Interviewer: This site on small ribosomal subunit protein uS10 mixes greasy side chains with charged ones, across a helix, strands and loops. How can an antibody cover the first kind while satisfying the second?

The target sequence is: MAFVTKLTFQSGDKAVLDRVVDDLKQFVERKGAECRGPHSDQPKQVSVPQYRTLQPGDQFSSWSYPVYTRRLEIHGADQIAREVGLKEFPDSVHLEIEVEQKKPLGHRR

The starting Fv, numbered sequentially along each chain, is: VH: QVQLVQSGAEVKKPGASVKVSCKASGYTFTDHYMNWVRQAPRQGLEWMGMIKPKSGTTRYAQKFKDRVTMTRDTSTSTVYMELSSLRSEDTAVYYCARMPAFLFLRSGLDYWGQGTLVTVSS VL: DIVMTQTPLSLSVTPGQPASISCRSSESLLSRYRLRPLYWYLHKPGQPPQLLIYLASLIESGVPDRFSGSGSGTDFTLKISRVEAEDVGVYYCMQGLQTPYTFGGGTKVEIK

In silico complex, binder last:
């Protein structure tokens, strides 16, 4: 079975995010898997309302911070993607996963 | 080749304890949780609990928490399940089964021991 | 605890015909990584249970591709496209989202 493991990383800490993603890409490629990306989305601004003592007529104040997104794809057998699952990631980095399992198309065994 | 080899069948009287062993080989023992699952006659599968072999940390199903103890010996790659205060309802086949400790892409209980029959009769 | 409900309780199938087994969970099975920790096992007489399908739809290595899994949320299905004599046994679903891990009640599959 051929596997494509799609990884989406998000963090408000751009430096940590880029370090994690770059280190992971190097790890995967050293193990011999094809790793596509990283692909960057445009940063999204996330608004966080501040709730303090309010007086009549006050508006809620808020601030926003950017959330950065990086996408990787690991192509090949799932063993290397499973080895990624043994790694610890900083708490500030959120990860989502999608896995596709395919039969090899049209090539010799 | 992953192998989980369990200790042999046991016959116990009500009120006694039983300790079943499960020796693991063919993989990195500390990368996987070890689980215990039982099946009573004419019943389905019932998860009892698990142990993380690296730390020895355990999680038990509420039904068993007061009677079950799971331990491990990392030098022999062996996990033990001890069930105390046995009753006739505890007559079952007891399986050890490993589960990857991966943060994602967990394959569930992917390898199982051969099973250990424990018979509780007066 | 998450309750897993399997239907049917038993299934008698003519060789070569398809079979379908349903598994329903009392809570949605979606992990923080947006994976679906739902598993299918086959318990053949005289053998320990065997993993067939993991994460709802991924086929375990060495399992024939006539087995497939699907579903999301609370409803999951195991399908066998062409039942063979070696497929006889009791099929169990299991959720791996949270402890205690829980199994369905089982579906006995027999050849007619």
């Amino acid at each position: 079975m051929a596997f494509v493991t799609k990884l989406t990383f998000q963090s408000g800490d751009k430096a940590v995010l880029d370090r994690v993603v770059d280190d992971l890409k190097q790890f995967v490629e050293r193990k011999g898997a094809e790793c596509r990306g990283p692909h960057s989305d445009q940063p999204k601004q996330v608004s966080v309302p501040q709730y303090r003592t309010l007086q009549p007529g006050d508006q809620f104040s808020s601030w926003s911070y950017p959330v950065y997104t990086r996408r990787l794809e690991i192509h090949g057998a799932d063993q290397i993607a499973r080895e990624v699952g043994l790694k610890e990631f900083p708490d500030s980095v959120h990860l989502e996963i999608e896995v596709e399992q395919k039969k090899p198309l049209g090539h010799r065994r | 080749q992953v192998q989980l080899v369990q200790s042999g069948a046991e016959v116990k009287k009500p009120g006694a304890s039983v300790k079943v062993s499960c020796k693991a080989s063919g993989y990195t023992f500390t990368d996987h949780y070890m689980n215990w699952v039982r099946q009573a006659p004419r019943q389905g599968l019932e998860w009892m609990g698990m142990i993380k072999p690296k730390s020895g940390t355990t999680r038990y199903a509420q039904k068993f928490k007061d009677r079950v103890t799971m331990t491990r010996d990392t030098s022999t790659s062996t996990v033990y399940m001890e069930l105390s205060s046995l009753r006739s309802e505890d007559t079952a086949v007891y399986y050890c089964a490993r589960m990857p400790a991966f943060l994602f892409l967990r394959s569930g209980l992917d390898y199982w021991g051969q099973g250990t029959l424990v018979t509780v009769s007066s | 605890d998450i309750v897993m409900t399997q239907t049917p309780l038993s299934l008698s199938v003519t060789p070569g015909q398809p079979a379908s087994i349903s598994c329903r969970s009392s809570e949605s099975l979606l992990s923080r990584y947006r994976l679906r920790p739902l598993y299918w096992y086959l318990h053949k007489p005289g053998q320990p249970p065997q993993l067939l399908i993991y994460l709802a739809s991924l086929i375990e290595s060495g399992v024939p591709d006539r087995f497939s899994g699907s579903g999301s949320g609370t409803d999951f299905t195991l399908k066998i496209s062409r039942v063979e004599a070696e497929d006889v046994g009791v099929y169990y679903c299991m959720q791996g989202l949270q402890t205690p891990y829980t199994f369905g009640g089982g579906t006995k599959v027999e050849i007619k």

Designer: At the start, heavy F102, L103, F104 and L105 in CDR-H3 lie against the target's helix and a neighboring strand. Light Y33, R34, L35, L58 and I59 follow that strand. Every structure here is modeled, and every effect on binding is an estimate that no experiment has checked.

Interviewer: What does heavy P100M do?

Designer: Heavy P100, in CDR-H3, has no steady target contact. The swap is predicted to stabilize the complex greatly, and this variant becomes the best design so far. Methionine rests against target R82 and the pose shifts. Heavy F102 leaves target L86 and reaches A81 and V99, while heavy L103 moves its backbone hydrogen bond from target G85 to A81. The gain may come from the new packing, from releasing proline's hold on the backbone, or both.

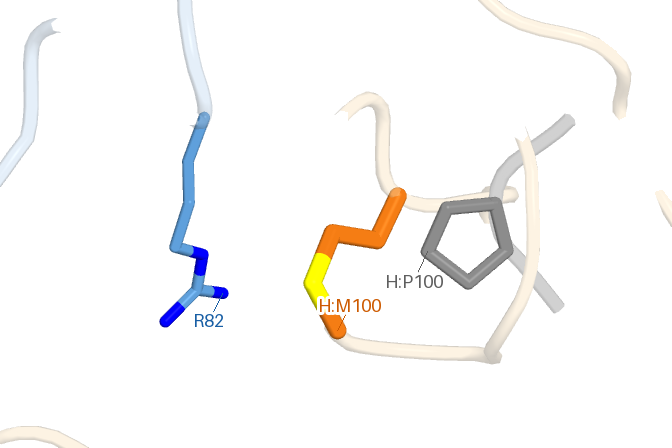
Heavy P100M beside target R82, with the old side chain gray, the new one orange and the target blue. Dashes in these pictures mark polar contacts in a single prediction; only those that persist from model to model count as bonds in the text.

Interviewer: How about heavy F102R with light L35T?

Designer: Heavy F102 covers target A81, R82 and V99, and light L35, in CDR-L1, touches target I97. The pair is predicted to destabilize the complex severely. In a shifted pose, the arginine lies against target E88 and the threonine only grazes I97. Losing hydrophobic cover is a likely cause, though the swaps can't be judged separately.

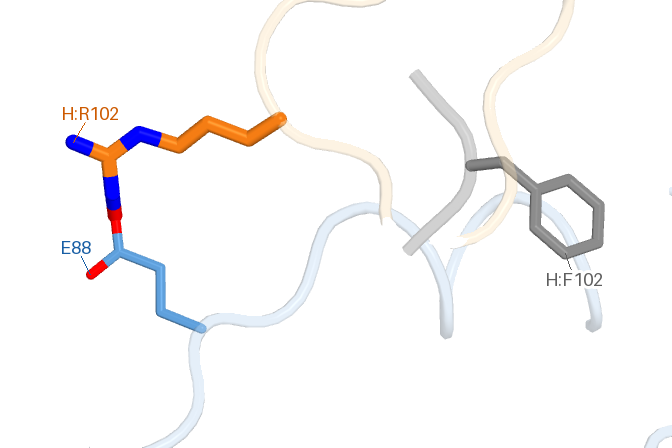
Heavy F102R with target E88, the old binder laid onto the new pose.

Interviewer: And heavy L103I?

Designer: Heavy L103 contacts target A81, L86 and I97, and has that backbone bond to A81. A large destabilization is predicted. The variant has no reliable pose, so its contacts can't be read. Perhaps isoleucine's branch next to the backbone fits this part of the loop poorly.

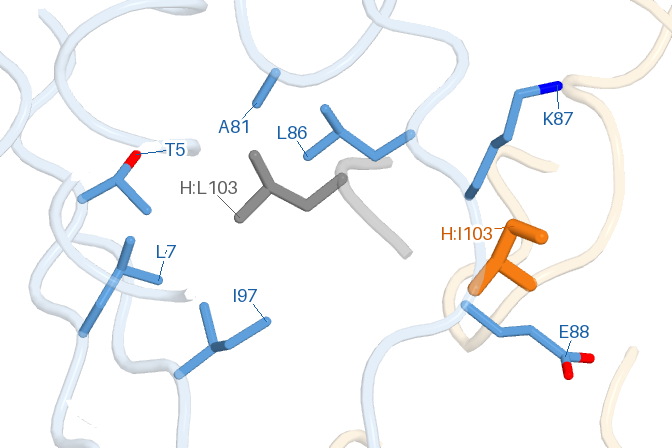
Heavy L103I laid onto the earlier pose, among target residues including A81, L86 and I97.

Interviewer: What happens with heavy R106L and light L58Y?

Designer: Heavy R106, in CDR-H3, hydrogen-bonds to the backbone of target L86. Light L58, in CDR-L2, sits on target F3 and V99. Together the swaps are predicted to destabilize the complex strongly. Tyrosine keeps both contacts, adds target Q101 and bonds to the V99 backbone, while leucine merely brushes target G85. The lost arginine bond may outweigh the additions, but the tyrosine could carry its own cost.

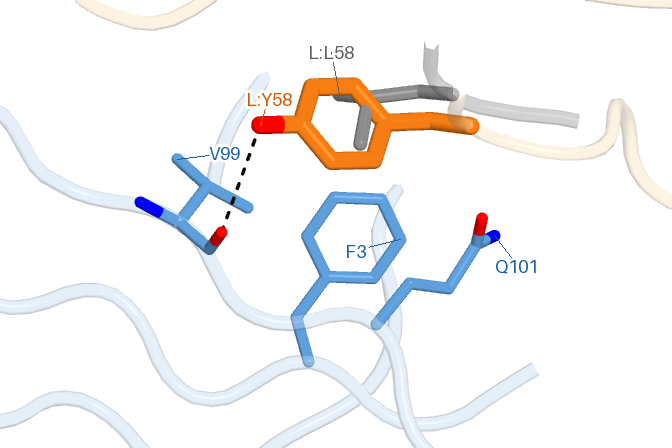
Light L58Y with target F3, V99 and Q101.

Interviewer: What about light L35W?

Designer: That leucine leans on target I97. Tryptophan is predicted to destabilize the complex sharply, and no dependable pose emerges. Its double ring may be too bulky for the space beside the strand.

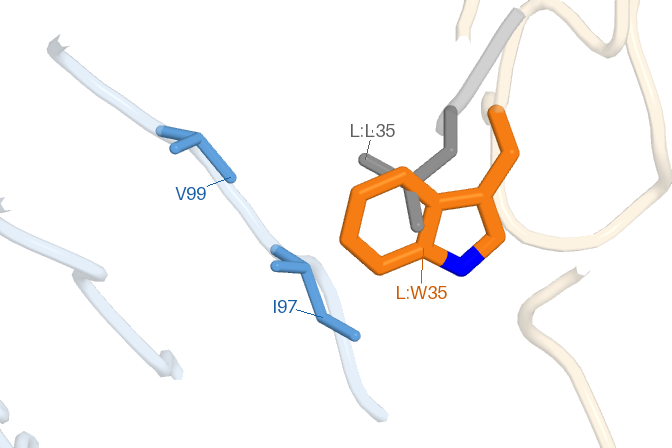
Light L35W laid onto the earlier pose, near target I97 and V99.

Interviewer: How does heavy S107V fare?

Designer: Heavy S107, in CDR-H3, makes no lasting contact with the target. The swap is predicted to destabilize the complex. Valine makes no lasting contact either, but its neighbors rearrange. Heavy F104 replaces heavy L103 on target I97, and heavy R106 loses its bond to target L86. That suggests an indirect effect through loop shape.

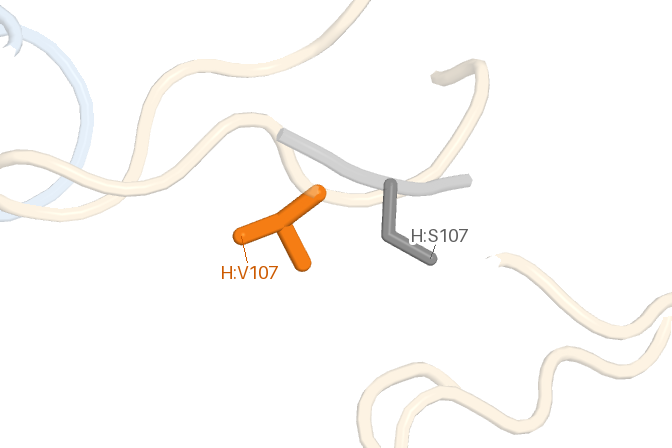
Heavy S107V, with no target residue close enough to draw.

Interviewer: Suppose heavy Y33H comes with heavy R106K?

Designer: Heavy Y33, in CDR-H1, has no steady target contact, while heavy R106 bonds to the backbone of target L86. This variant is predicted to stabilize the complex, so both swaps join heavy P100M in the best design so far. Histidine also stays off the target. Lysine bonds to the backbone of target G85, and heavy F104 picks up target E88. A positive hydrogen-bond donor plausibly suits the exposed carbonyls at the helix end, but either swap could account for the gain.

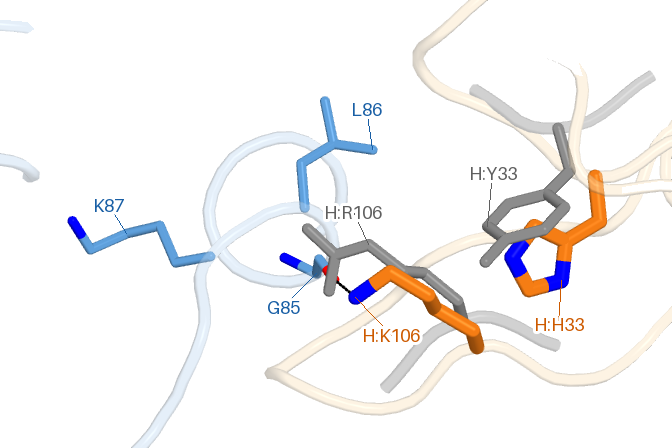
Heavy R106K and heavy Y33H, with target G85, L86 and K87.

Interviewer: What does heavy D31L do?

Designer: Heavy D31, in CDR-H1, rests against target L86. Replacing it is predicted to destabilize the complex. Two leucines might seem natural partners, yet the new one finds no steady contact, and heavy F104 loses target E88. The smaller, polar aspartate may sit more comfortably at this edge.

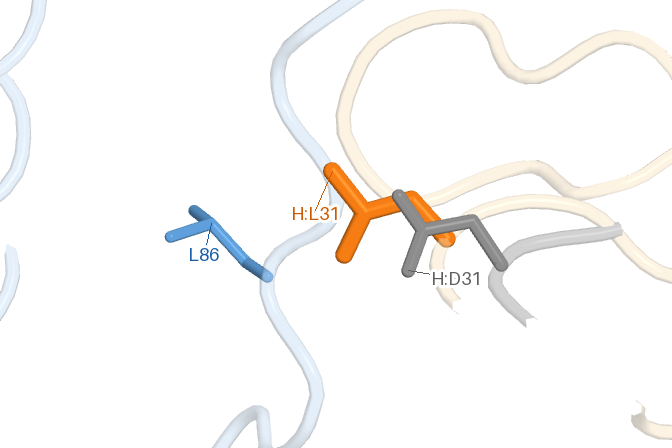
Heavy D31L with target L86.

Interviewer: And heavy K106S?

Designer: Heavy K106 donates a hydrogen bond to the backbone of target G85. With serine, the complex is predicted to be less stable. The new side chain has no steady target contact, probably because it is too short. This swap comes alone, so it supports the value of a long donor here.

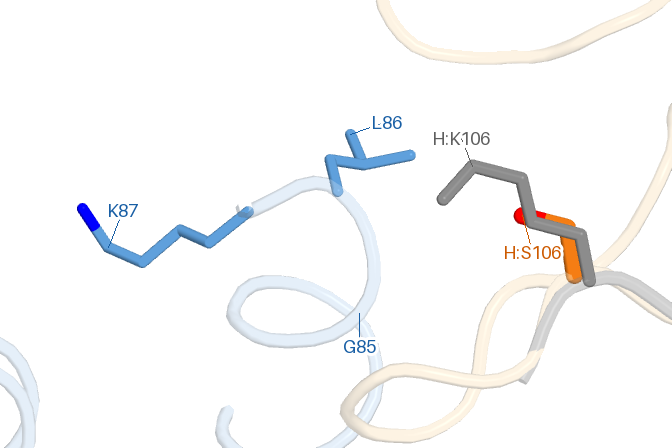
Heavy K106S with target G85, L86 and K87.

Interviewer: What about heavy F102P with light Y54K?

Designer: Heavy F102 now lies on target F3 and A81, and light Y54, in the framework, hydrogen-bonds to target D78. The prediction is a large destabilization, without a trustworthy pose. Proline removes an aromatic ring and constrains the loop, while lysine may not reproduce tyrosine's bonding geometry. Either could be responsible.

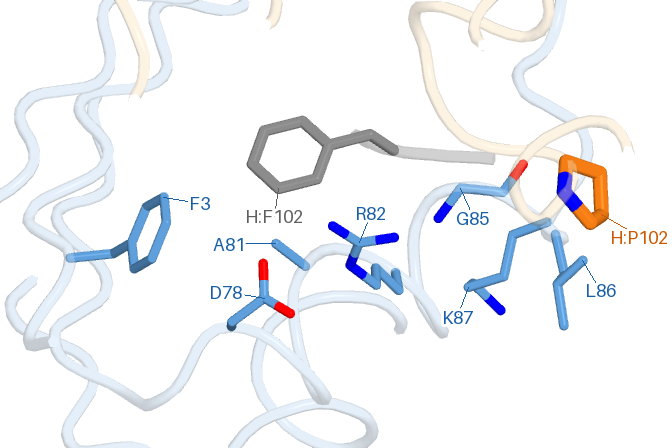
Heavy F102P laid onto the earlier pose, with target residues including F3, D78, A81 and R82.

Interviewer: How do heavy K106L and light Y33A fare together?

Designer: Heavy K106 has its bond to target G85. Light Y33, in CDR-L1, covers target L95 and I97 and forms a backbone-to-backbone hydrogen bond with I97. These swaps are predicted to destabilize the complex greatly. Leucine hardly touches G85, and its side chain can't donate a bond. Alanine keeps both interactions with I97 but gives up L95. Both losses may contribute.

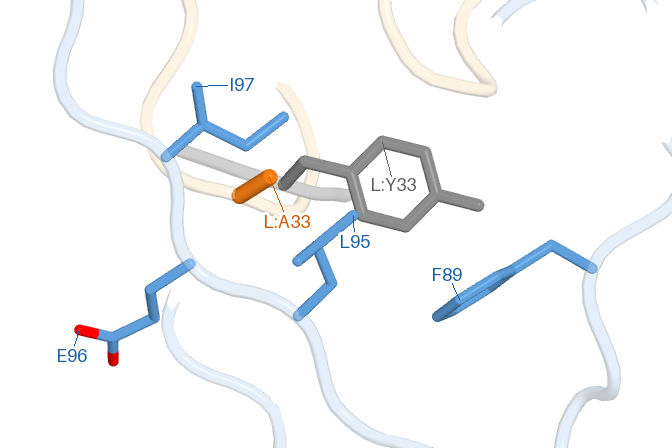
Light Y33A with target F89, L95, E96 and I97.

Interviewer: What happens with light R32F?

Designer: Light R32, in CDR-L1, forms a salt bridge with target D91. Phenylalanine is predicted to destabilize the complex by a wide margin. It only skims target H94, and heavy F104 loses target E88. The likely cost is a broken charge pair with almost no packing in return.

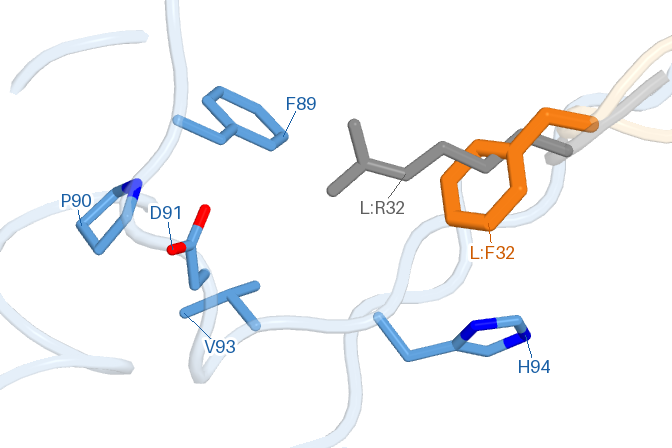
Light R32F with target F89, P90, D91, V93 and H94.

Interviewer: And light Y33V?

Designer: The tyrosine, again, covers target L95 and I97 and bonds to the I97 backbone. Valine is predicted to stabilize the complex and is carried into the best design so far. It keeps those interactions and adds target F89, while heavy F104 reaches target L7. A compact, branched side chain favors strand geometry, and it may fit this patch better than tyrosine while filling space that alanine leaves empty.

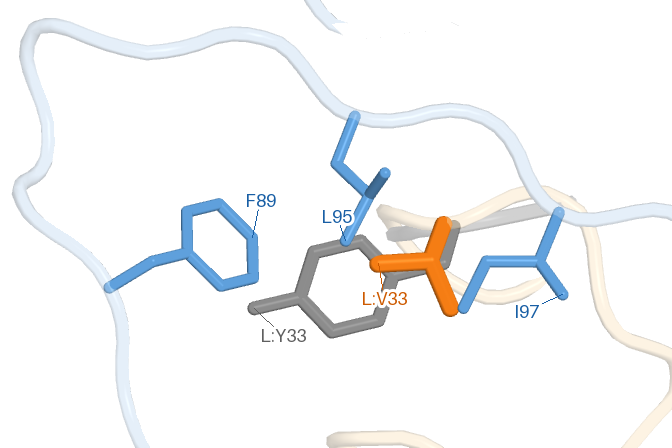
Light Y33V with target F89, L95 and I97.

Interviewer: What does heavy L105V do?

Designer: Heavy L105 now only grazes target G85. The swap is predicted to leave stability about unchanged, and it isn't kept. Valine grazes G85 too. Heavy K106 regains a bond to that residue's backbone, while heavy F104 loses target L7, E88 and a backbone bond to V84. These changes may offset one another, and the side chain itself seems to contribute little.

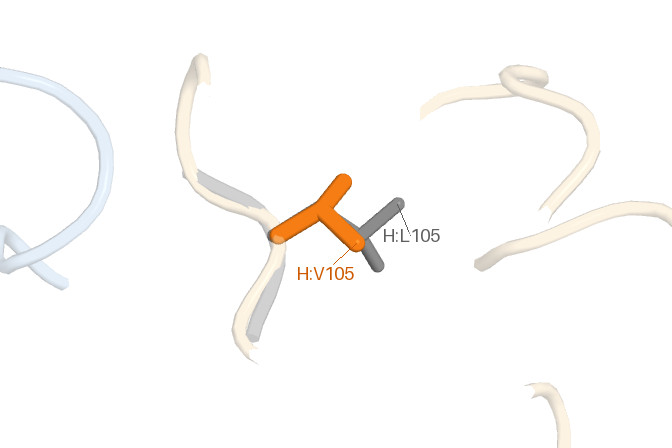
Heavy L105V, with no target residue near enough to draw.

Interviewer: Which design comes out best overall?

Designer: The one with heavy Y33H, P100M and R106K plus light Y33V. It is predicted to form a far more stable complex than the start, and its modeled interface is confident.

Its sequence is: VH: QVQLVQSGAEVKKPGASVKVSCKASGYTFTDHHMNWVRQAPRQGLEWMGMIKPKSGTTRYAQKFKDRVTMTRDTSTSTVYMELSSLRSEDTAVYYCARMMAFLFLKSGLDYWGQGTLVTVSS VL: DIVMTQTPLSLSVTPGQPASISCRSSESLLSRVRLRPLYWYLHKPGQPPQLLIYLASLIESGVPDRFSGSGSGTDFTLKISRVEAEDVGVYYCMQGLQTPYTFGGGTKVEIK

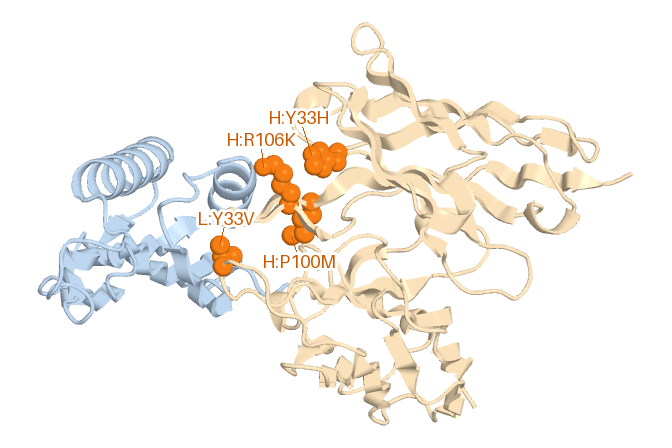
The whole final complex, with the target pale blue, the binder pale orange and the side chains that differ from the start as orange spheres.

Interviewer: So what does this target want from a binder?

Designer: The predictions favor a hydrophobic CDR-H3 tip between helix and strands. Heavy F102 covers target F3 and A81, heavy L103 reaches target T5, I97 and V99, and heavy F104 nestles among target L7, L24, F89 and L95. Backbone bonds to target A81 and V84 secure that tip, and methionine is preferred to proline at heavy 100. Along the strand, they favor modest aliphatic side chains at light V33, L35 and L58, with backbone bonds to target I97 and Q101.

Around that center, they favor matched polar partners. Light R32 pairs with target D91, and heavy 106 suits a long, positive side chain, which pairs with target E88 in the final model. That model also has light Y54 bonding to target D78, heavy D110 and light E60 meeting target R82, and light D65 meeting target K103.

The predictions argue against isoleucine at heavy 103, tryptophan at light 35, serine at heavy 106, and greasy replacements for light R32, heavy D31 or heavy S107. Replacing heavy F102 also looks unfavorable, though that evidence comes only from paired swaps.